# Nanobody mutations against a DUF1330 domain-containing protein from Sneathiella

Target sequence: MSVQFIALISVKHPDKMNEYKKVSSDALAKHQGKVLGGLPAPEALEATGEIPDVIAILEFPSIDHARAWRQDPDLAPVHALRNGAGSSTILALPALK

Starting nanobody (both chains numbered sequentially): QVQLQESGGGLVQPGGSLRLSCAASGSIDGDFMVGWYRQAPGKQREPVAISNARGSTKYAEPVKGRFTISRDNAQNKVYLQMNSLKPEDTAVYYCWLMRLRDFDKSWGQGTQVTVSS

Computed backbone of the complex, before any changes:
């Protein structure tokens, strides 16, 4: 059963985010992850905190694949690009239905 | 690829003001972030001001209350109003934009701002 994550991203350093985009799909694919979709400039129905610049939905075959992606030492430079580009929060979504 | 060209830099005394302008060769309307970086001699580039796609603004702490970013999406221009300038504001200022759907980015070649008595 696949699992989905929401990524909430705010950008301070456009060069780092641009470089991350060049490598992000391959890094996800190493652990069978993919981006299902991204939403730039999300509309806030309510916001008492910071609104992200982009939301993305990630999918992995299992939570163990997602953890392996995040913890893979070969991908540490990729995660550093994303984290250094601004702020990044990636949360598991519940299985809905 | 959108091209960007900055203007409005120059020499100004401490306490003075400058307005930087950045002309884009294409539309900056929609899901674009725009911003300004600066690079002082011997330092790395640092963010100065950001206007997100929905018009919210963020500023680096040293410039809060003194600098204002704005954008004119109809004329494809970005501005940085710089008030109460200090010698430590001396730098080359770069305009940038980023399309949020793919993080494609552009910058200008920079405009020099020098704050000196």
């Amino acid at each position: 059963m696949s699992v989905q994550f929401i990524a909430l991203i705010s950008v301070k350093h456009p060069d780092k985010m641009n470089e991350y985009k060049k490598v992000s799909s391959d890094a996800l694919a190493k652990h069978q992850g993919k981006v299902l979709g991204g939403l730039p400039a999300p509309e806030a129905l309510e916001a008492t905190g910071e609104i992200p610049d982009v939301i993305a939905i990630l999918e992995f075959p299992s939570i163990d694949h997602a953890r392996a992606w995040r913890q893979d030492p070969d991908l540490a430079p990729v995660h550093a690009l994303r984290n250094g580009a601004g702020s990044s929060t990636i949360l598991a979504l519940p299985a809905l239905k | 690829q959108v091209q960007l060209q900055e203007s409005g830099g120059g020499l100004v005394q401490p306490g003075g003001s400058l307005r930087l302008s950045c002309a884009a060769s294409g539309s900056i309307d929609g899901d674009f972030m725009v911003g300004w970086y600066r690079q002082a001699p011997g330092k790395q580039r640092e963010p100065v001001a950001i206007s997100n796609a929905r018009g919210s603004t963020k500023y680096a702490e040293p410039v809060k209350g003194r600098f204002t970013i704005s954008r004119d999406n109809a004329q494809n221009k970005v501005y940085l109003q710089m008030n109460s300038l200090k010698p430590e504001d001396t730098a080359v200022y770069y305009c940038w934009l980023m399309r949020l759907r793919d993080f494609d980015k552009s910058w200008g070649q920079g405009t020099q701002v020098t704050v000196s008595s």

All structures and outcomes here were computed, so they are predictions rather than measurements.

## Lys105Leu

The binder's Lys105, in CDR3, formed a salt bridge with target Asp15 and touched Asn18. With Lys105Leu, the binder was expected to bind much more tightly, and this variant became the running best.

Leucine gave up the bridge but stayed against both residues and also reached target Pro14, while binder Tyr37 gained a hydrogen bond to Asp15. Exposed salt bridges compete with water, so covering the nonpolar proline ring may have been worth more.

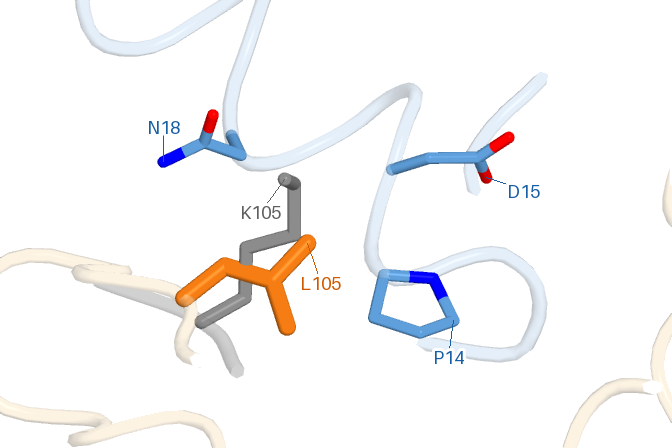
Lys105Leu beside target Pro14, Asp15 and Asn18, with the old side chain gray, the new one orange and the target's residues blue. Each close-up shows one of several predicted models, with close polar atoms joined by dashes; a bond that most other predictions lack is treated as absent in the text.

## Met33Phe + Ala53Asp + Asp104Glu

Binder Met33 lay against target Val11 and Asp53, while binder Ala53 and Asp104 grazed target Ala41 and Asn18, respectively. This variant was predicted to bind far less avidly than the running best.

No reliable binding mode emerged. A rigid ring at 33 or a new charge at 53 may have fitted poorly, but the mutations could not be separated.

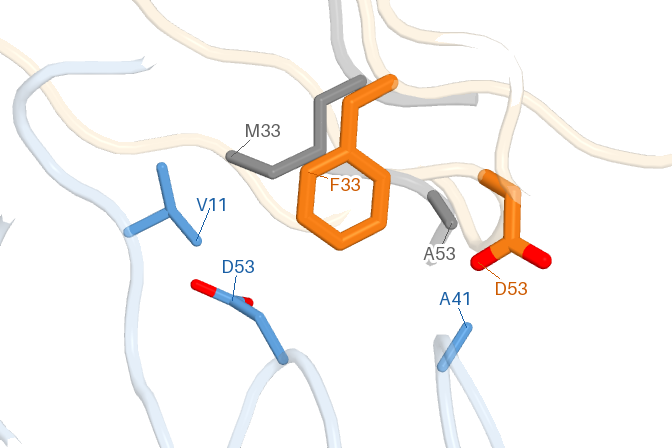
Met33Phe and Ala53Asp with target Val11, Ala41 and Asp53.

## Arg101Val

Arg101, in CDR3, only brushed target Pro40. When Arg101Val was applied, modelled binding persisted about unchanged, and Arg101 stayed.

Valine brushed the same proline, suggesting that arginine's length and charge had contributed little.

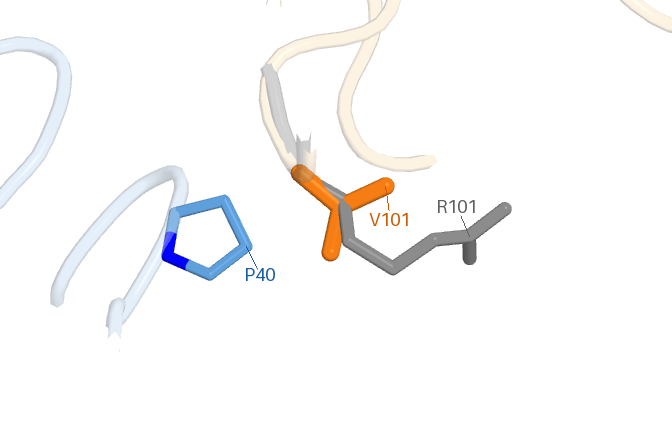
Arg101Val near target Pro40.

## Asp29Ser

Asp29, in CDR1, had no lasting contact with the target. For the Asp29Ser variant, predicted affinity stayed level, and the mutation was not kept.

Serine also remained clear of the target, so the lost charge apparently mattered little.

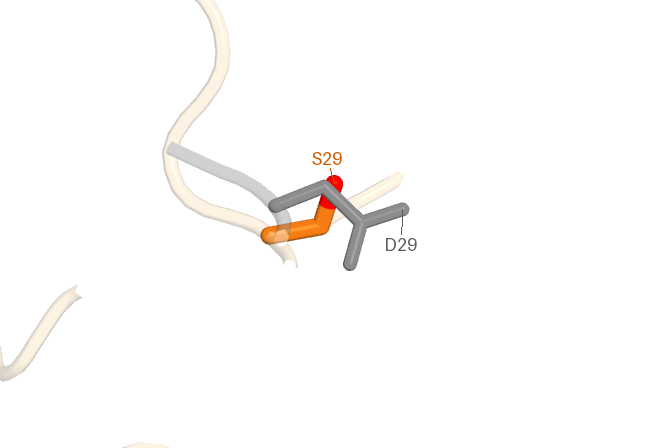
Asp29Ser, with no target residue close enough to draw.

## Phe32Tyr

Phe32, also in CDR1, did not consistently touch the target. Against the running best, Phe32Tyr likely tied on predicted binding and was set aside.

The added hydroxyl found no steady partner on the target.

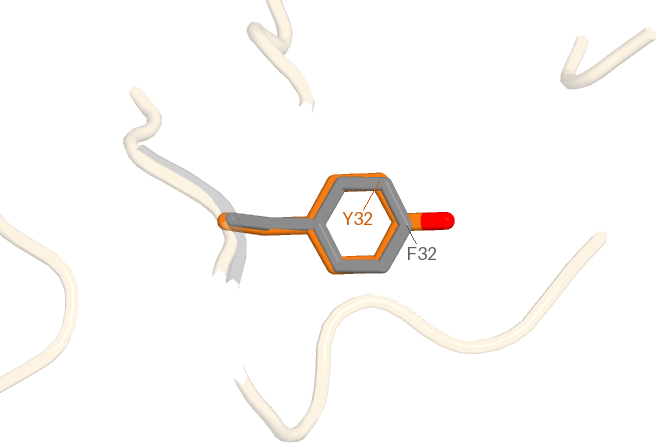
Phe32Tyr, with no target residue near enough to show.

## Arg54Thr

Arg54, in CDR2, hydrogen-bonded to the backbone of target Pro42 and Pro52 and rested against Ile51. With Arg54Thr, the binder was expected to bind much less tightly.

The variant could not be placed confidently on the target. Arginine offers hydrogen-bond donors to backbone carbonyls at the end of a long chain, and threonine was probably too short to replace it.

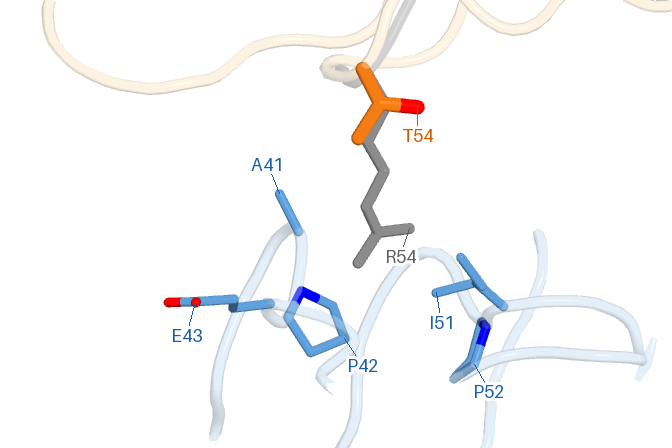
Arg54Thr, laid onto the earlier design's pose, with target Pro42, Ile51 and Pro52.

## Asp31Pro + Lys58Tyr + Arg101Val

Binder Asp31 touched target Pro40, binder Lys58 formed a salt bridge with target Glu50, and binder Arg101 skimmed Pro40. This variant was predicted to bind more avidly and became the running best, carrying all three mutations forward with Leu105.

Pro31 covered target Pro40 and Ala41, a nonpolar patch suited to its ring. Tyr58 traded the bridge for contact with target Lys12, and Val101 remained marginal. Since Arg101Val alone had tied, the gain probably came from 31, 58 or both.

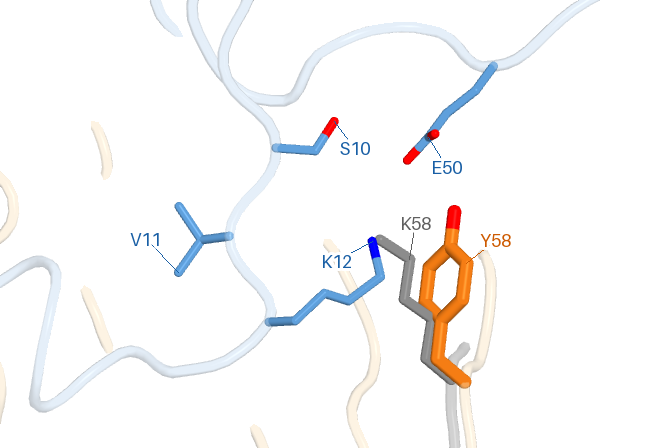
Lys58Tyr with target Ser10, Val11, Lys12 and Glu50.

## Arg54Phe + Tyr58Arg + Leu105Glu

Binder Arg54 bonded to the backbone of target Pro42, Tyr58 met target Lys12, and Leu105 covered target Pro14, Asp15 and Asn18. When these mutations were applied, modelled binding weakened sharply.

No dependable complex was predicted. Phenylalanine could not replace arginine's hydrogen bond, and both new charges could have faced like charges on the target, so several causes were plausible.

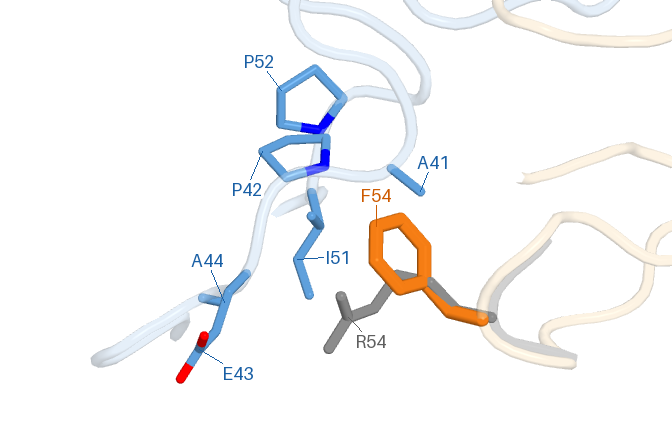
Arg54Phe beside target Ala41, Pro42, Glu43 and Ile51.

## Met33His + Trp96Tyr + Phe103Ile

Binder Met33 touched target Val11 and Asp53, and binder Trp96 touched target Pro14. Binder Phe103 sat among target Met17, Lys21 and Val54, with a backbone hydrogen bond to Asn18. For this variant, predicted affinity fell steeply.

His33 hydrogen-bonded to Asp53 but left Val11, Tyr96 kept Pro14, and Ile103 lost Val54. Binder Met98 also slipped away from target Met17 and Asn18. The new hydrogen bond apparently did not repay the lost nonpolar contact.

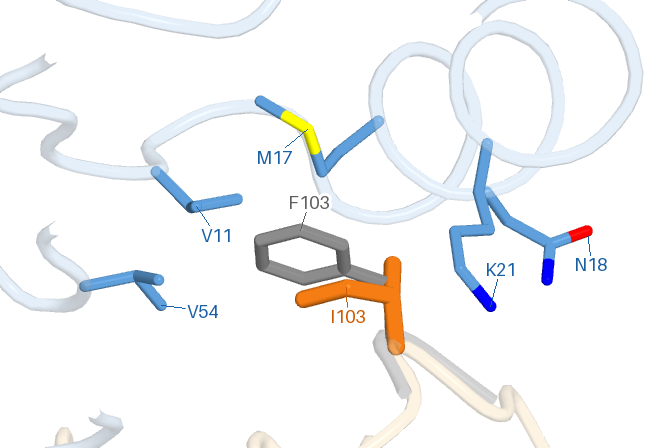
Phe103Ile among target Val11, Met17, Asn18, Lys21 and Val54.

## Tyr58Asn + Leu100Ser + Phe103Ile

Binder Tyr58 met target Lys12, and Leu100 spanned target Pro40, Asp53 and Val54. Binder Phe103 shared Val54 and also touched Met17, Asn18 and Lys21. Against the running best, this combination likely lost heavily on predicted binding.

Asn58 hardly reached Lys12, Ser100 kept only Pro40, and Ile103 lost Val54 and the backbone bond to Asn18. Shrinking both CDR3 side chains probably left Val54 poorly covered, though no mutation was isolated.

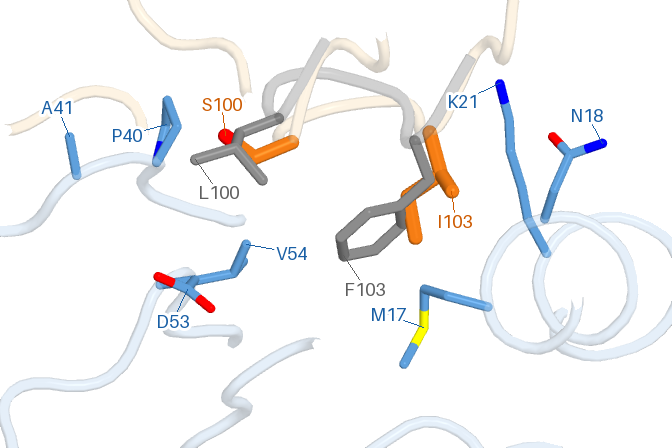
Phe103Ile and Leu100Ser with target Met17, Lys21, Pro40, Asp53 and Val54.

## Leu105Glu

Binder Leu105 rested against target Pro14, Asp15 and Asn18. With Leu105Glu, the binder was expected to bind far less tightly.

Its position on the target became uncertain. Glutamate probably repelled Asp15 and covered Pro14 poorly. This mutation alone could therefore have accounted for the loss in the earlier combination that contained it.

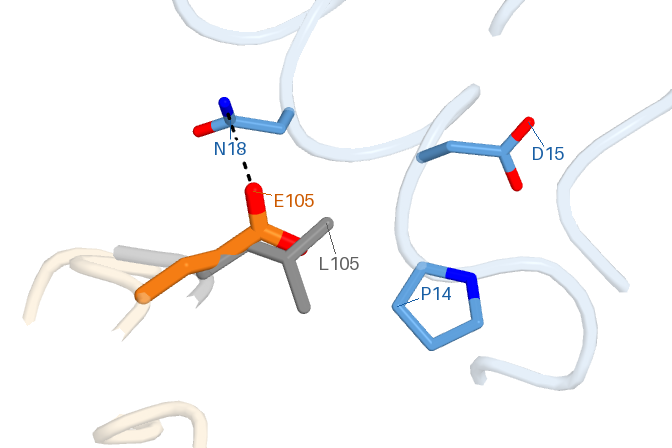
Leu105Glu beside target Pro14, Asp15 and Asn18.

## Arg54Leu + Met98Val + Leu100Trp

Binder Arg54 engaged target Pro42 and Ile51. Binder Met98 lay along target Pro14, Met17 and Asn18, and Leu100 touched target Pro40, Asp53 and Val54. This variant was predicted to bind much less avidly than the running best.

Leu54 touched Ala41 and Ile51 without the Pro42 hydrogen bond, Val98 only grazed Pro14, and Trp100 lost Asp53. Binder Phe103 also lost Val54 and its backbone bond. All the new residues were hydrophobic, which suggested that shape and hydrogen bonding mattered too.

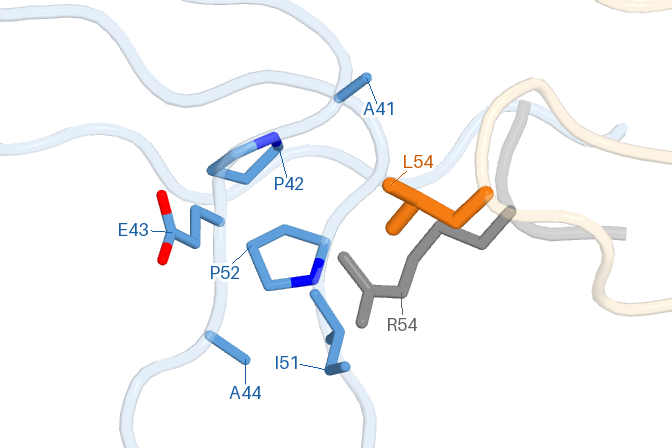
Arg54Leu beside target Ala41, Pro42, Glu43 and Ile51.

## Ile50Tyr

Ile50, in CDR2, lay against target Lys12. When Ile50Tyr was applied, modelled binding held about steady, and Ile50 stayed.

Tyrosine kept that contact, while binder Tyr58 lost its own with Lys12. The new ring may simply have taken over from its neighbor.

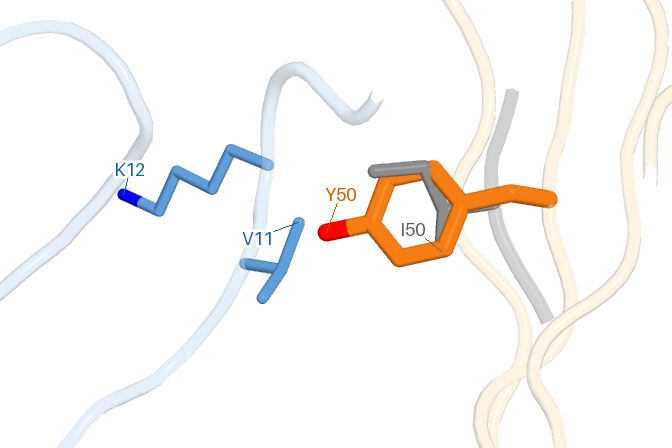
Ile50Tyr with target Val11 and Lys12.

## Leu105Pro

Binder Leu105 covered target Pro14, Asp15 and Asn18. For the Leu105Pro variant, predicted affinity fell.

Proline kept Pro14 and Asn18 but missed Asp15, and binder Met98 lost target Met17 and Asn18. Although nonpolar, proline has less reach and constrains the backbone, which may have disturbed CDR3.

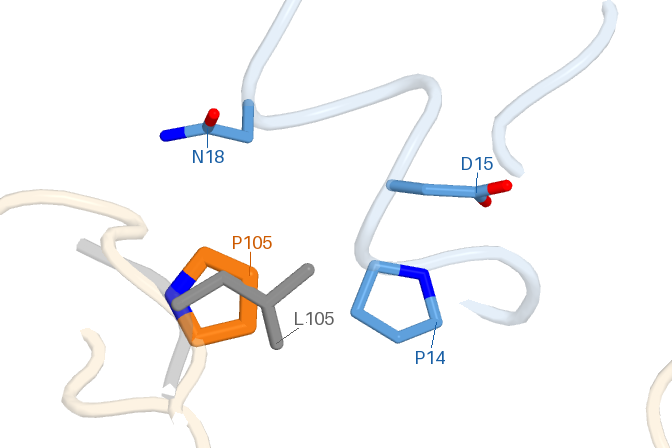
Leu105Pro beside target Pro14, Asp15 and Asn18.

## Asp102Asn

Asp102, in CDR3, made only glancing contact with target Lys21. Against the running best, Asp102Asn likely tied on predicted binding and was not retained.

Asparagine made the same faint contact, so any attraction between the original opposite charges seemed minor.

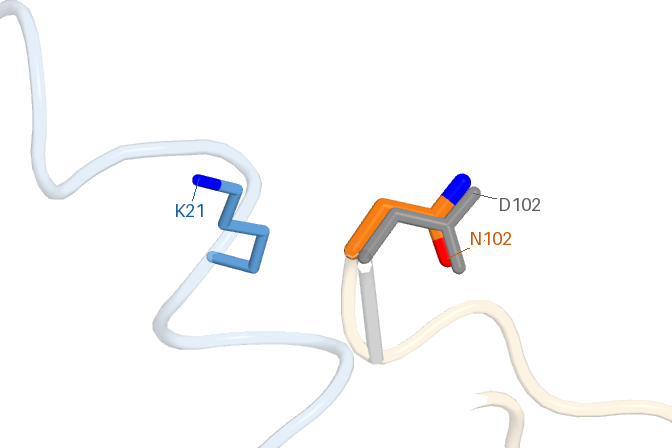
Asp102Asn near target Lys21.

## Phe103Trp

Binder Phe103 sat against target Met17, Lys21 and Val54, with its backbone bonded to Asn18. With Phe103Trp, the binder was expected to bind about as tightly, and Phe103 stayed.

Tryptophan preserved these contacts and also reached target Ile9 and Val11. The site evidently had room, but the contacts did not explain why filling it brought no gain.

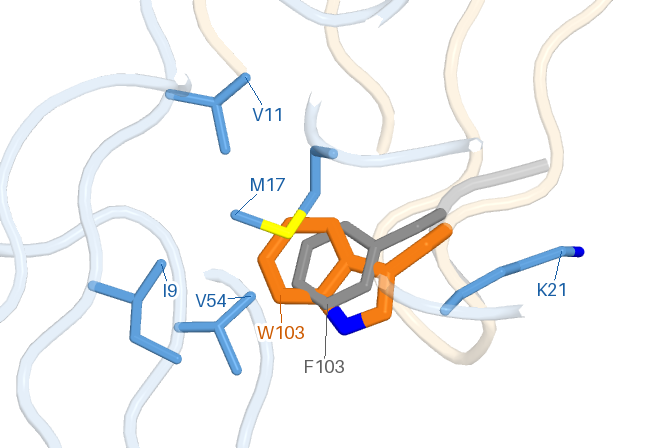
Phe103Trp among target Ile9, Val11, Met17, Lys21 and Val54.

## Met33Leu + Tyr58Asn + Leu105Thr

Binder Met33 touched target Val11 and Asp53, Tyr58 touched target Lys12, and Leu105 covered target Pro14, Asp15 and Asn18. This variant was predicted to bind less avidly than the running best.

Leu33 kept methionine's partners, and Asn58 only skimmed Lys12. Thr105 hydrogen-bonded to Asn18 but released Pro14 and Asp15. That exchange fitted the other results at 105, although it was not tested alone.

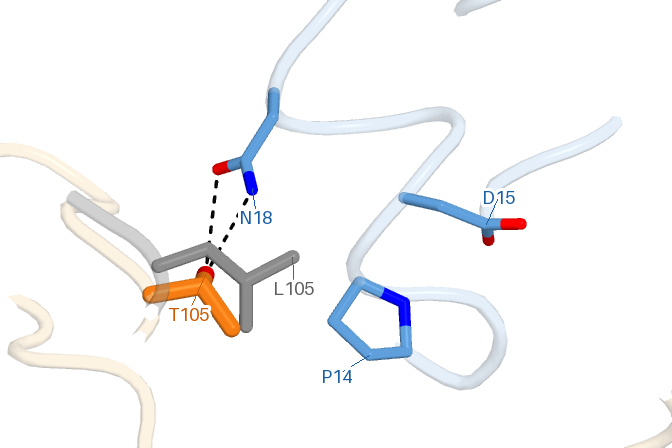
Leu105Thr beside target Pro14, Asp15 and Asn18.

## Tyr58Thr

Tyr58, in CDR2, leaned on target Lys12. When Tyr58Thr was applied, modelled binding persisted about unchanged, and Tyr58 stayed.

Threonine scarcely reached Lys12, so the ring appeared dispensable. The earlier gain may thus have owed more to Pro31, or to removing binder Lys58 from near the like-charged Lys12.

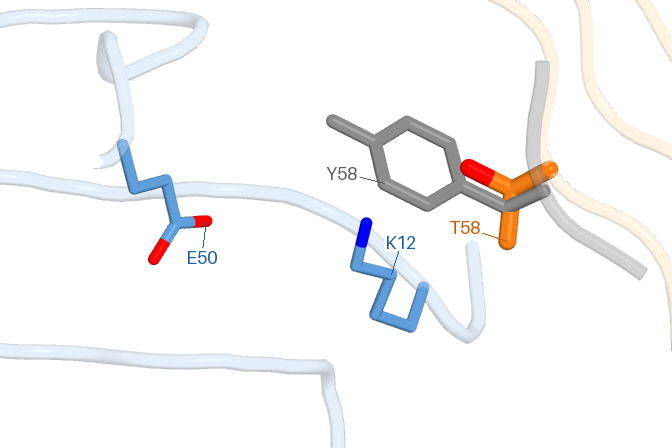
Tyr58Thr with target Lys12 and Glu50.

## Pro31Arg + Ile50Pro + Asp104Ala

Binder Pro31 covered target Pro40 and Ala41, and Ile50 touched target Lys12. In the running best, binder Asp104 formed a salt bridge with target Lys21. For this variant, predicted affinity fell sharply.

Arg31 lost Ala41, Pro50 still touched Lys12, and Ala104 lost the bridge and merely grazed target Asn18. Either loss could have contributed, as could backbone strain from proline at 50.

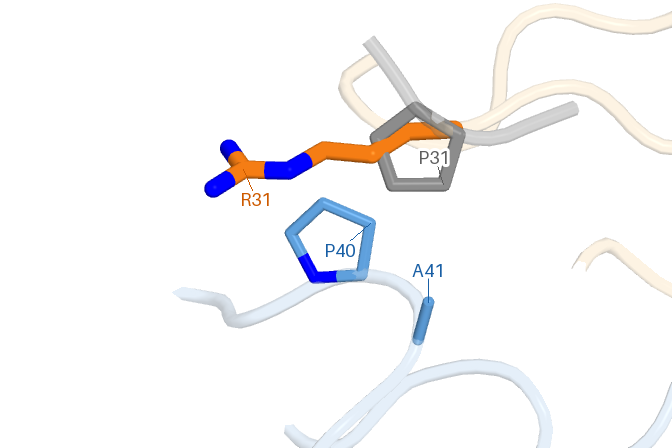
Pro31Arg beside target Pro40 and Ala41.

## The resulting design and what the target wants

The overall best design carried Asp31Pro + Lys58Tyr + Arg101Val + Lys105Leu. It was predicted to bind far better than the starting nanobody, with a confidently modelled interface.

Final sequence: QVQLQESGGGLVQPGGSLRLSCAASGSIDGPFMVGWYRQAPGKQREPVAISNARGSTYYAEPVKGRFTISRDNAQNKVYLQMNSLKPEDTAVYYCWLMRLVDFDLSWGQGTQVTVSS

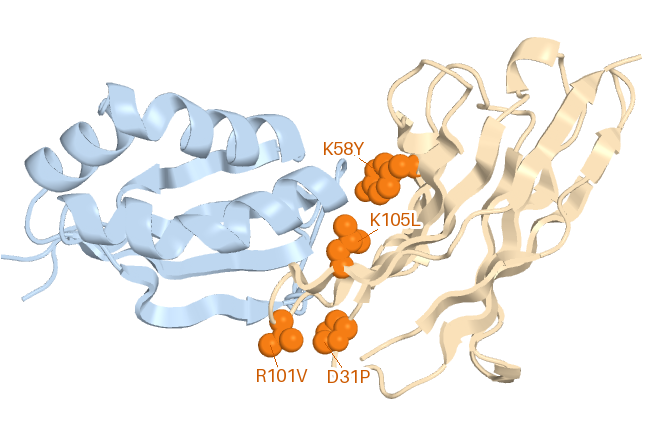
The whole final complex, with the target pale blue, the binder pale orange and side chains that differ from the start shown as orange spheres.

The predictions favored nonpolar side chains over the target's Pro14 and Met17 helix and nearby Val11, Pro40 and Val54. The clearest single-mutation evidence supported leucine at binder position 105, spanning target Pro14, Asp15 and Asn18, and arginine at 54, reaching the target's Pro42 backbone. At 103, phenylalanine and tryptophan served about equally.

Evidence from combinations was less direct, but favored proline at 31 against target Pro40 and Ala41, and keeping binder Met33, Trp96, Met98 and Leu100, along with Asp104 opposite target Lys21. Binder Tyr37 also hydrogen-bonded to target Asp15, but was never varied. Binder positions 29, 32, 101 and 102 tolerated the substitutions tried, as did 50 with tyrosine and 58 with threonine.

The predictions argued against lysine, proline and especially glutamate at 105, against replacing Arg54, and more tentatively against shrinking the hydrophobic side chains of CDR3. Extra contacts or a new hydrogen bond did not by themselves ensure better predicted binding.